Interviewer: How does a binder grip a site that combines greasy side chains, polar backbone and a charged helix?

Designer: That is the problem posed by this DUF1840 domain-containing protein from Pseudomonadota. Nonpolar surfaces need a close fit, while polar groups need partners to replace the water they lose. Our binder is a nanobody. Its structures and every change in binding are computed, not measured.

Interviewer: The target sequence is: MLYKFKSKAAADLIMLEPQGRQILEIIGKTPGSNGIVTAAQIPGAISALEAAVAASEAQPPAQEGKEAEDEDDQGNRAESVKLRQRAAPFIDMLRKSAAEQADVVWGV

The starting nanobody is: EVQLVESGGGLVQPGRSLTLSCAASGFISSHNIVGWYRQAPGKQRELVAAIQFDDVLYADSVKGRFTISRDNAKNSIYLQMNSLRPEDTALYYCAAWLTYDIRWYWGQGTQVTVSS

Folding the sequences together gives this model.
């Protein structure tokens, strides 16, 4: 399943289900076939995403068994870069939507 | 502006394997989606497998049998199809969703036929 997020203030954003599920869980939404982040909810959603990124960047590798295929001197930096990279397009959509008081929806 | 060219299709017996390749022209960044769709006669086009960053998604009907991969240096996407079944018979399309273009790009398709 693909998630397609829409806002009148931003271009459509498509994600694979694992990425979309992670993003929605971070902002406190139930991952599902449809839903909404209202303009009033956007500041909290941005804060939740930024906090999750900061927490990911601050901790050691979240799991072992990950063959330390590293970026050289940044033990768990690869994982924290991943979350930042995954969240960035959605945060951009949220910021654009907040600037125009637009909702972000999916499944419609 | 991306062009996608598939290759590797053909006629094979059930239980055999094929590898599909998709050569892309133009840059496709990791936040875009690249993957494979298929359309059997009389059916709607369905997603087979896709990659975005390092996430991979498979249709339930192909999990464990098909593997998608990409080679950024060759700007190519691959679909390894093992244990092929007659119901895998379809026209297979390479596809890319480019976020900034706000559209899907499609190849012309390569036919895979699984028959005795």
């Amino acid at each position: 399943m693909l998630y397609k997020f829409k806002s009148k203030a931003a271009a459509d954003l498509i994600m694979l289900e694992p990425q979309g599920r992670q993003i929605l869980e971070i902002i406190g939404k139930t991952p599902g076939s449809n839903g909404i982040v209202t303009a009033a909810q956007i500041p909290g959603a941005i804060s939740a995403l930024e906090a999750a990124v900061a927490a990911s960047e601050a901790q050691p590798p979240a799991q072992e068994g990950k063959e330390a295929e590293d970026e050289d001197d940044q033990g768990n930096r690869a994982e924290s870069v991943k979350l930042r990279q995954r969240a960035a397009p959605f945060i951009d959509m949220l910021r654009k939507s907040a600037a125009e008081q637009a909702d972000v929806v999916w499944g419609v | 502006e991306v062009q996608l060219v598939e290759s590797g299709g053909g006629l094979v017996q059930p239980g055999r394997s094929l590898t599909l390749s998709c050569a892309a022209s133009g840059f496709i960044s990791s936040h875009n989606i690249v993957g494979w769709y298929r359309q059997a006669p009389g059916k709607q086009r369905e997603l087979v497998a896709a990659i975005q960053f390092d996430d991979v998604l498979y249709a339930d009907s192909v999990k464990g049998r098909f593997t998608i991969s990409r080679d950024n240096a060759k700007n190519s996407i691959y679909l390894q199809m093992n244990s092929l079944r007659p119901e895998d018979t379809a026209l297979y399309y390479c596809a890319a969703w480019l976020t900034y273009d706000i559209r899907w790009y499609w190849g012309q398709g390569t036919q895979v036929t699984v028959s005795s």

Numbering runs sequentially along each chain, with no antibody scheme. Where do they meet?

Designer: The target offers strand residues Leu2 and Leu13 through Leu16, loop residues Met1, Ala11 and Asp12, and helical residues including Pro18, Gln19, Gln85, Arg86 and Pro89. All three binding loops of the nanobody, CDR1 to CDR3, take part. Every change is made to the best binder so far, the baseline.

Interviewer: We begin with phenylalanine in place of Ile33 in CDR1 and glutamate in place of Asp55 in CDR2. What happens?

Designer: Ile33 rests against target Ile14, Met15 and Leu16, while Asp55 forms a salt bridge with target Arg86. Predicted binding is reduced, and no reliable pose emerges. Both replacements are larger, so either might disturb the fit.

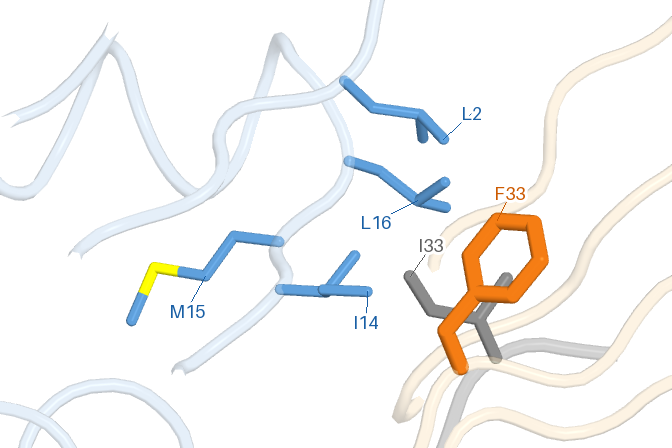
Phenylalanine (orange, new) in place of binder Ile33 (gray, old), with target Leu2, Ile14, Met15 and Leu16 in blue. Each close-up shows one of several predicted models, with close polar atoms joined by dashes; the text follows the consensus of the predictions, so the two can differ.

Interviewer: What about aspartate in place of Phe53, again with glutamate in place of Asp55?

Designer: Phe53, in CDR2, touches target Gln19, Gln85 and Arg86, beside Asp55's salt bridge. This variant ranks lower. Its placement is uncertain, but trading an aromatic surface for another charge may sacrifice packing.

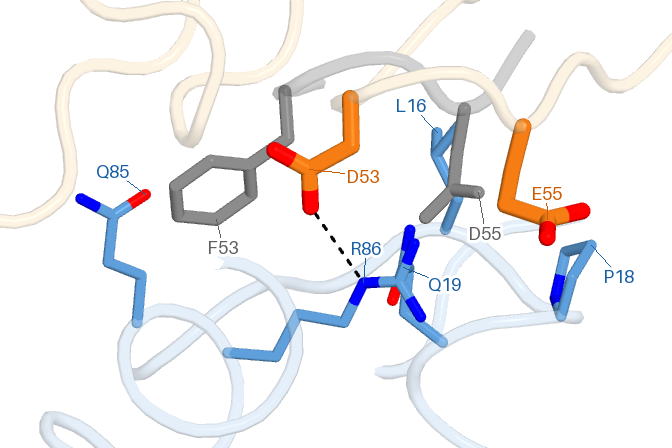
Aspartate and glutamate at binder positions 53 and 55, with target Gln19, Gln85 and Arg86.

Interviewer: And tyrosine in place of Leu57, with leucine in place of Trp97?

Designer: Leu57 in CDR2 contacts target Met1 and Leu16, and Trp97 in CDR3 covers target Ile14. The modelled interaction gets weaker. Without a dependable pose, I can only suggest that hydrophobic contacts here depend on shape too.

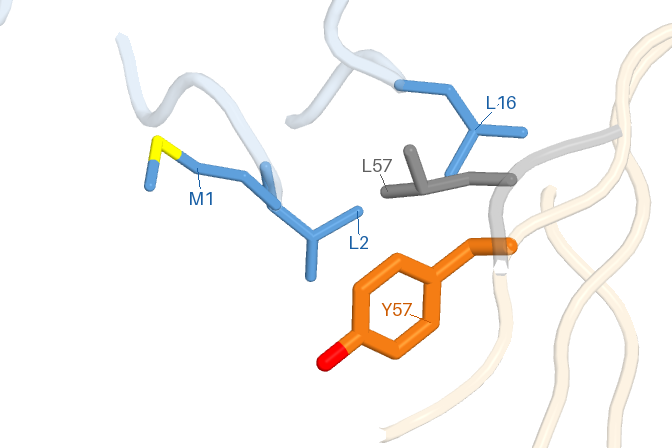
Tyrosine in place of binder Leu57, with target Met1, Leu2 and Leu16.

Interviewer: How does asparagine in place of Ile102 fare?

Designer: Ile102, in CDR3, leans on target Ala11. Predicted binding is greatly improved, and this becomes the baseline. Asn102 lies against target Asp12 and hydrogen bonds to its backbone. The amide probably satisfies a polar group that isoleucine cannot.

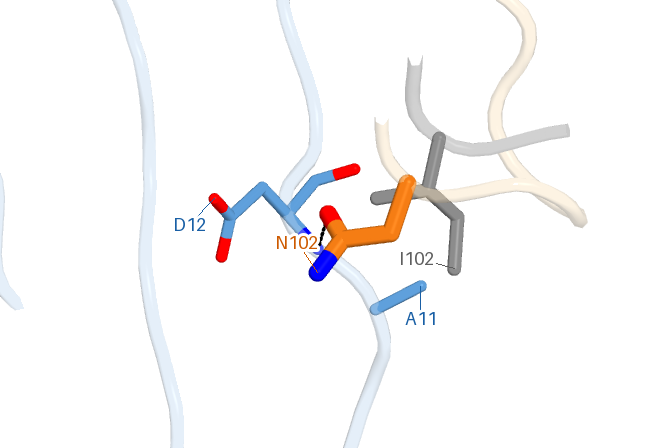
Asparagine in place of binder Ile102, with target Ala11 and Asp12.

Interviewer: Next comes tyrosine in place of Ile33, with serine in place of Asn102.

Designer: In this baseline, Ile33 touches target Ile14 and Met15, and Asn102 holds that backbone bond. The pair comes out far behind in the prediction, with no trustworthy pose. Tyrosine may crowd the strand, or serine may be too short to reach the loop.

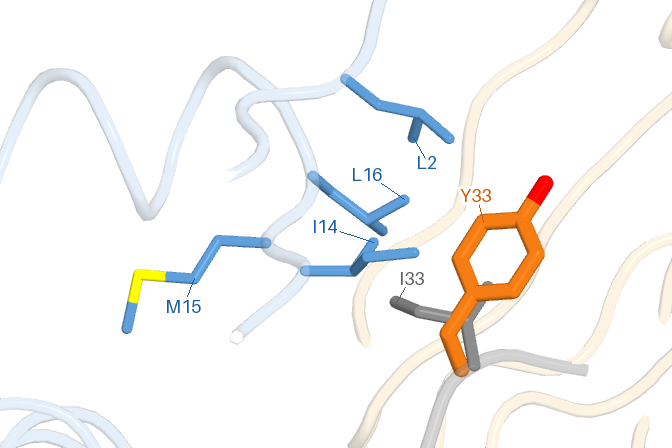
Tyrosine in place of binder Ile33, with target Ile14, Met15 and Leu16.

Interviewer: What of tryptophan in place of Ile33 and isoleucine in place of Gln52?

Designer: Ile33 sits on the same strand where Gln52, in CDR2, hydrogen bonds to the backbone of target Ile14 and Leu16. This is predicted to weaken binding sharply. The geometry is unresolved, but isoleucine's side chain cannot make those bonds, and tryptophan needs much more room.

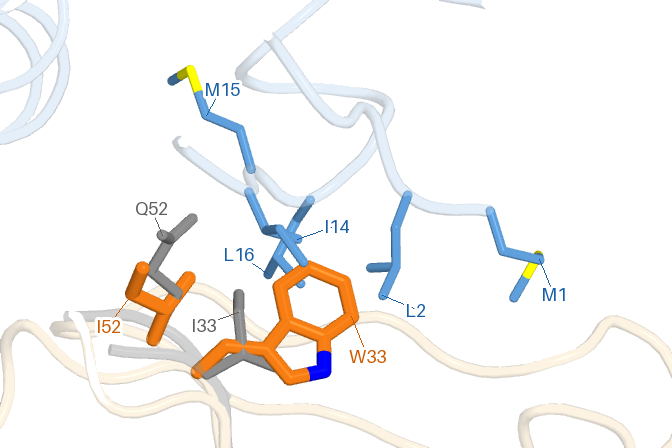
Tryptophan and isoleucine at binder positions 33 and 52, laid onto the earlier pose beside target Ile14, Met15 and Leu16.

Interviewer: Suppose we have methionine in place of Phe53 and glycine in place of Asp55.

Designer: Phe53 now touches target Gln85, while Asp55 meets target Gln19 and pairs with Arg86. The variant ranks far lower. Met53 reaches target Val81, Gln85 and Arg86, but Gly55 only grazes the surface. Extra contacts, including a backbone hydrogen bond from binder Gln52 to target Gln19, apparently cannot offset the lost salt bridge and a possibly looser loop.

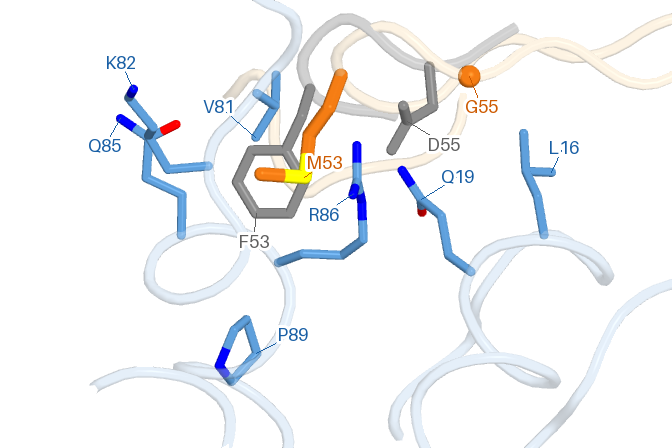
Methionine and glycine at binder positions 53 and 55, with target Gln19, Val81, Gln85 and Arg86.

Interviewer: In CDR3, what follows from arginine in place of Thr99 and glutamine in place of Asn102?

Designer: Thr99 only brushes target Ala11 and Asp12, and Asn102 bonds to the latter's backbone. The modelled interaction gets stronger, so both changes enter the baseline. Arg99 hydrogen bonds to the backbone of target Ala11 and Asp12 and lies against Leu13. Gln102 keeps the backbone bond and also touches Ala11. Longer reach plausibly helps, though the two contributions cannot be separated.

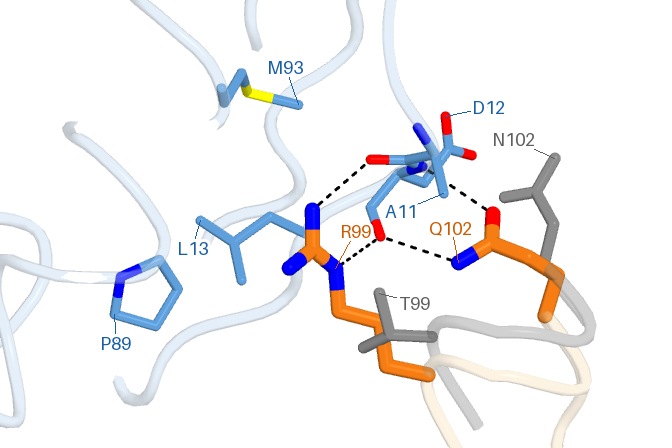
Arginine and glutamine at binder positions 99 and 102, with target Ala11, Asp12 and Leu13.

Interviewer: And glutamine in place of Trp97, alone?

Designer: Trp97 still covers target Ile14. Predicted binding is greatly reduced, and the complex cannot be placed reliably. This trial isolates the position, suggesting that the broad indole ring supplies nonpolar cover that a flexible amide cannot.

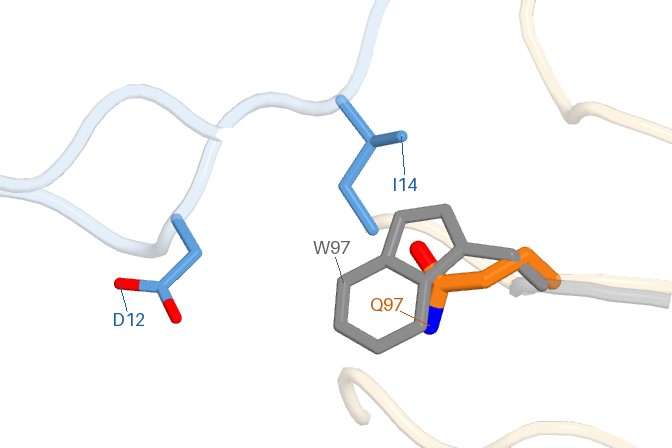
Glutamine in place of binder Trp97, with target Asp12 and Ile14.

Interviewer: How about glutamate in place of Asp54, with glycine in place of Asp55?

Designer: Asp54 has no consistent partner in this baseline, whereas Asp55 engages target Gln19 and Arg86. The pair ranks much lower. Glu54 skims target Ser80 and Val81, and Gly55 makes no salt bridge. An acid next door seemingly cannot stand in for Asp55.

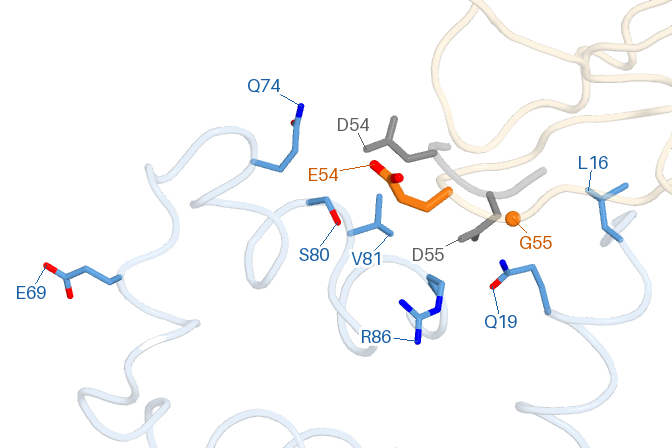
Glutamate and glycine at binder positions 54 and 55, with target Gln19, Ser80, Val81 and Arg86.

Interviewer: Then lysine in place of Leu57 and arginine in place of Trp97?

Designer: Leu57 lies against target Met1, Leu16 and Pro18, and Trp97 against target Ile14. The modelled interaction gets far weaker, leaving no credible pose. Placing charges against nonpolar partners probably costs hydration with little in return.

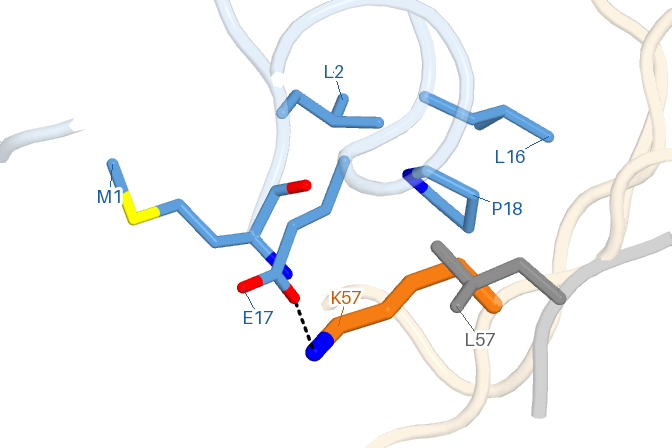
Lysine in place of binder Leu57, with target Met1, Leu16 and Pro18.

Interviewer: What happens with asparagine in place of Asp55 and glutamine in place of Val56?

Designer: Asp55 pairs with target Arg86, while its neighbour Val56 hardly reaches target Leu16. This comes out behind in the prediction. Asn55 hydrogen bonds to target Gln19 but loses the salt bridge, and Gln56 stays peripheral. Since asparagine nearly matches aspartate in shape, charge is a likely factor, although packing shifts elsewhere too.

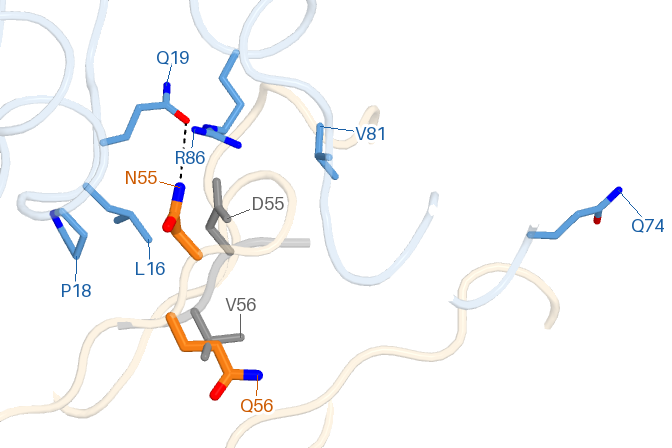
Asparagine and glutamine at binder positions 55 and 56, with target Leu16, Gln19 and Arg86.

Interviewer: Consider valine in place of Arg99 and threonine in place of Gln102.

Designer: Both existing residues hydrogen bond to the target loop's backbone. The changes are predicted to weaken binding substantially. Those bonds vanish, Val99 makes only glancing contact, and Thr102 retains just target Ala11. The binder also shifts, and its Gln52 loses the bond to target Ile14. These short, branched side chains seem unable to span the gap.

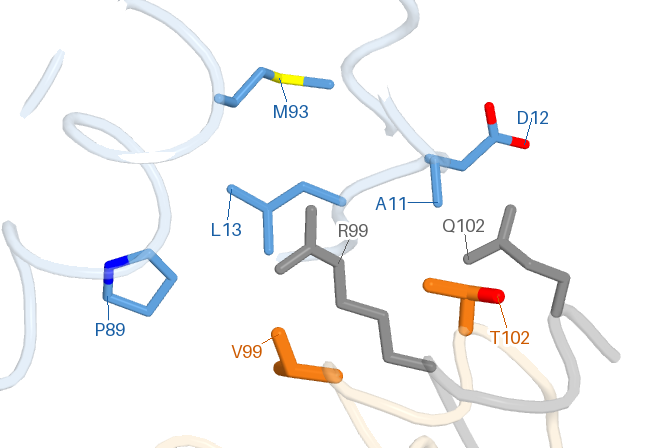
Valine and threonine at binder positions 99 and 102, with target Ala11, Asp12 and Leu13.

Interviewer: And leucine in place of His31, with tyrosine in place of Arg99?

Designer: His31, in CDR1, has no stable contact. Arg99 bonds to the target loop and touches Leu13. This variant ranks higher and becomes the baseline. Leu31 meets target Pro89, while Tyr99 spreads across target Ala11, Asp12 and Leu13. Together, their packing apparently outweighs the loss of arginine's hydrogen bonds.

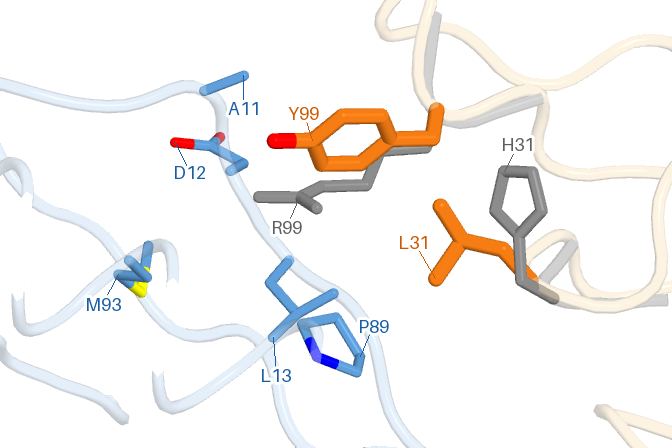
Leucine and tyrosine at binder positions 31 and 99, with target Ala11, Asp12, Leu13 and Pro89.

Interviewer: What about glutamine in place of Leu31 and glutamate in place of Asp55?

Designer: Leu31 rests on target Pro89, and Asp55 engages target Gln19 and Arg86. Predicted binding is reduced. Gln31 scarcely meets the proline, and Glu55 makes no salt bridge despite keeping the charge. That suggests the acid's length matters, though the lost nonpolar contact may also contribute.

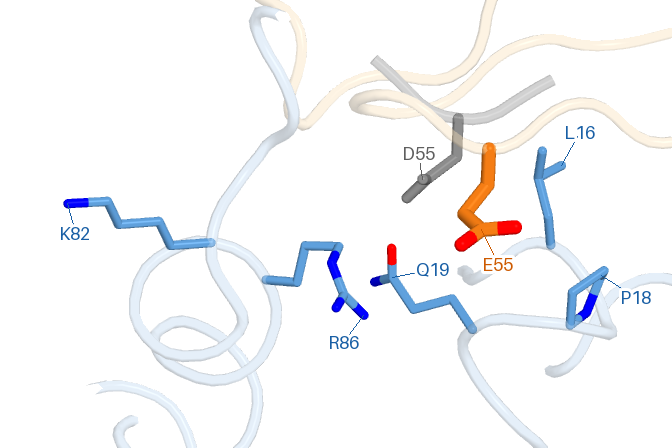
Glutamate in place of binder Asp55, with target Pro18, Gln19 and Arg86.

Interviewer: How do tyrosine in place of Ile51 and leucine in place of Tyr99 compare?

Designer: Ile51, in CDR2, only grazes target Leu16, while Tyr99 covers target Ala11 through Leu13. They fall far behind in the prediction. Tyr51 remains marginal, Leu99 keeps only target Leu13, and binder Leu31 loses target Pro89. Reduced coverage could explain it, as could strain from a bulky ring at 51.

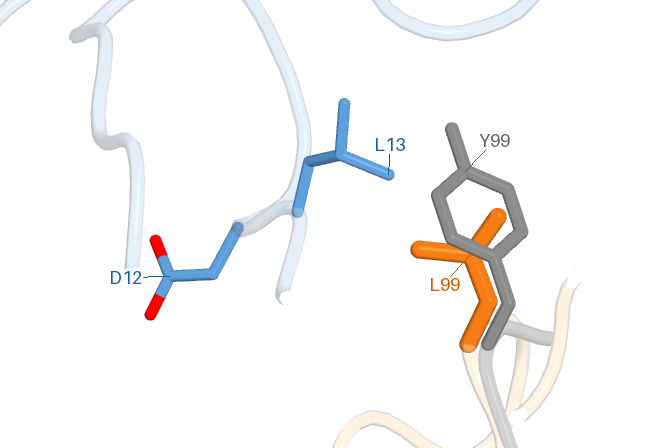
Leucine in place of binder Tyr99, with the old binder laid onto the new pose beside target Asp12 and Leu13.

Interviewer: Now phenylalanine in place of Ile33 and tryptophan in place of Leu57?

Designer: Ile33 here contacts target Leu2, Ile14, Met15 and Leu16, and Leu57 contacts target Leu16 and Pro18. The modelled interaction gets much weaker. Phe33 loses Met15, Trp57 loses Pro18, and binder Trp104 in CDR3 comes away from target Leu2 and Ile14. The larger rings may prop the surfaces apart.

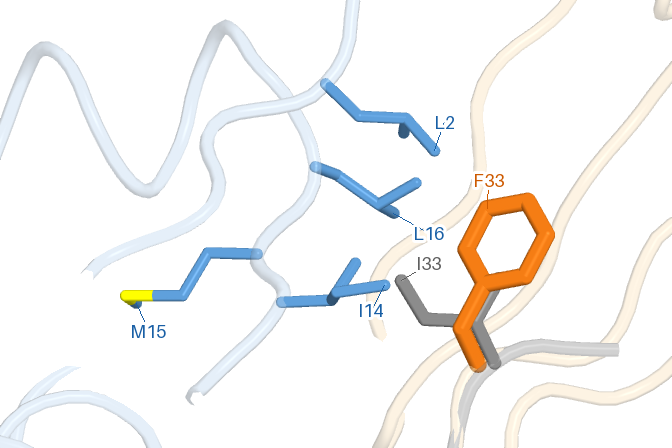
Phenylalanine in place of binder Ile33, with target Leu2, Ile14, Met15 and Leu16.

Interviewer: What of tyrosine in place of Gln52 and asparagine in place of Leu57?

Designer: Gln52 bonds to the target strand's backbone, and Leu57 covers target Leu16 and Pro18. Predicted binding is sharply reduced. Tyr52 lies against target Met15 and Leu16 without those bonds, and Asn57 keeps only Pro18. Binder Asp55 gains a hydrogen bond to target Gln19, but that probably cannot repay the losses along the strand.

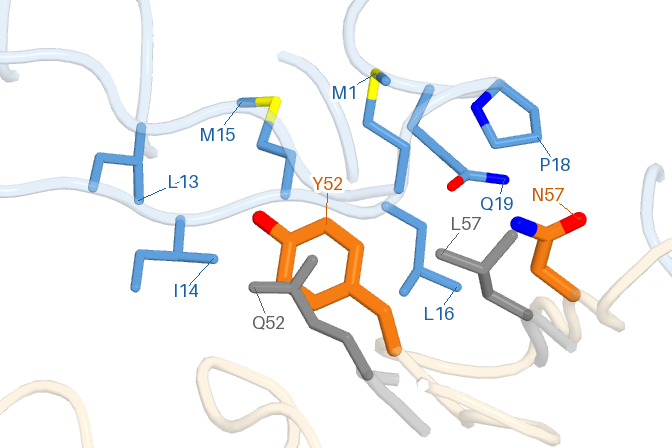
Tyrosine and asparagine at binder positions 52 and 57, with target Ile14, Met15, Leu16 and Pro18.

Interviewer: And valine in place of Ile33, with tyrosine in place of Gln102?

Designer: Ile33 spans target Leu2 and Ile14 through Leu16, while Gln102 bonds to the backbone of target Asp12. The variant ranks far lower. Val33 reaches only target Ile14, and Tyr102 touches target Ala11 without the hydrogen bond. Underfilled packing and the missing amide are both plausible causes.

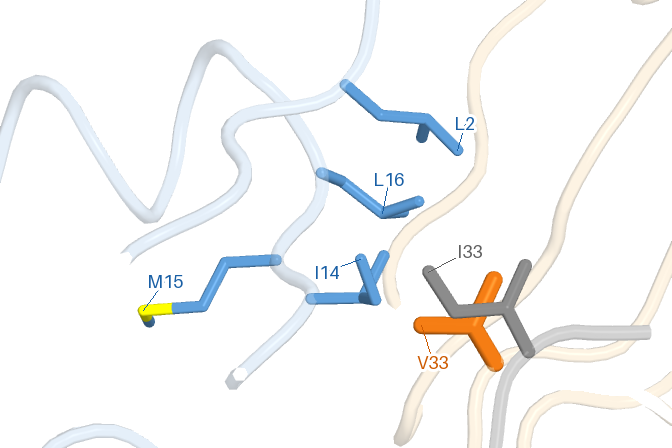
Valine in place of binder Ile33, with target Leu2, Ile14, Met15 and Leu16.

Interviewer: Which design ranks highest overall?

Designer: The one carrying leucine in place of His31, tyrosine in place of Thr99 and glutamine in place of Ile102. It comes out far ahead of the start in the prediction, with a confidently modelled interface.

Its sequence is: EVQLVESGGGLVQPGRSLTLSCAASGFISSLNIVGWYRQAPGKQRELVAAIQFDDVLYADSVKGRFTISRDNAKNSIYLQMNSLRPEDTALYYCAAWLYYDQRWYWGQGTQVTVSS

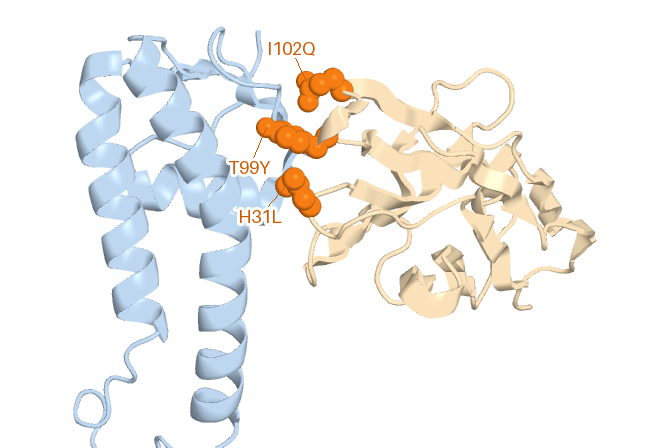
The final complex, with the target pale blue, the binder pale orange and side chains differing from the start as orange spheres.

Interviewer: So what does this target want from a binder?

Designer: The predictions favor closely fitted hydrophobic side chains over the target's Leu2, Ile14 and Leu16: binder Ile33, Leu57, Trp97 and Trp104, supported by framework Leu47. They favor amides facing target backbone, with Gln52 along the strand and glutamine or asparagine at 102 by the loop, and aspartate at 55 opposite target Arg86. Around these, binder Leu31 meets target Pro89, Phe53 meets target Gln85, and a long-reaching residue at 99, tyrosine or arginine, engages target Ala11 through Leu13.

They disfavor resizing Ile33, replacing Trp97, putting polar or bulky groups at 57, lengthening or neutralizing Asp55, and giving up the amides at 52 and 102. Most of that evidence comes from paired changes, so the clearest individual preferences are tryptophan over glutamine at 97 and asparagine over isoleucine at 102.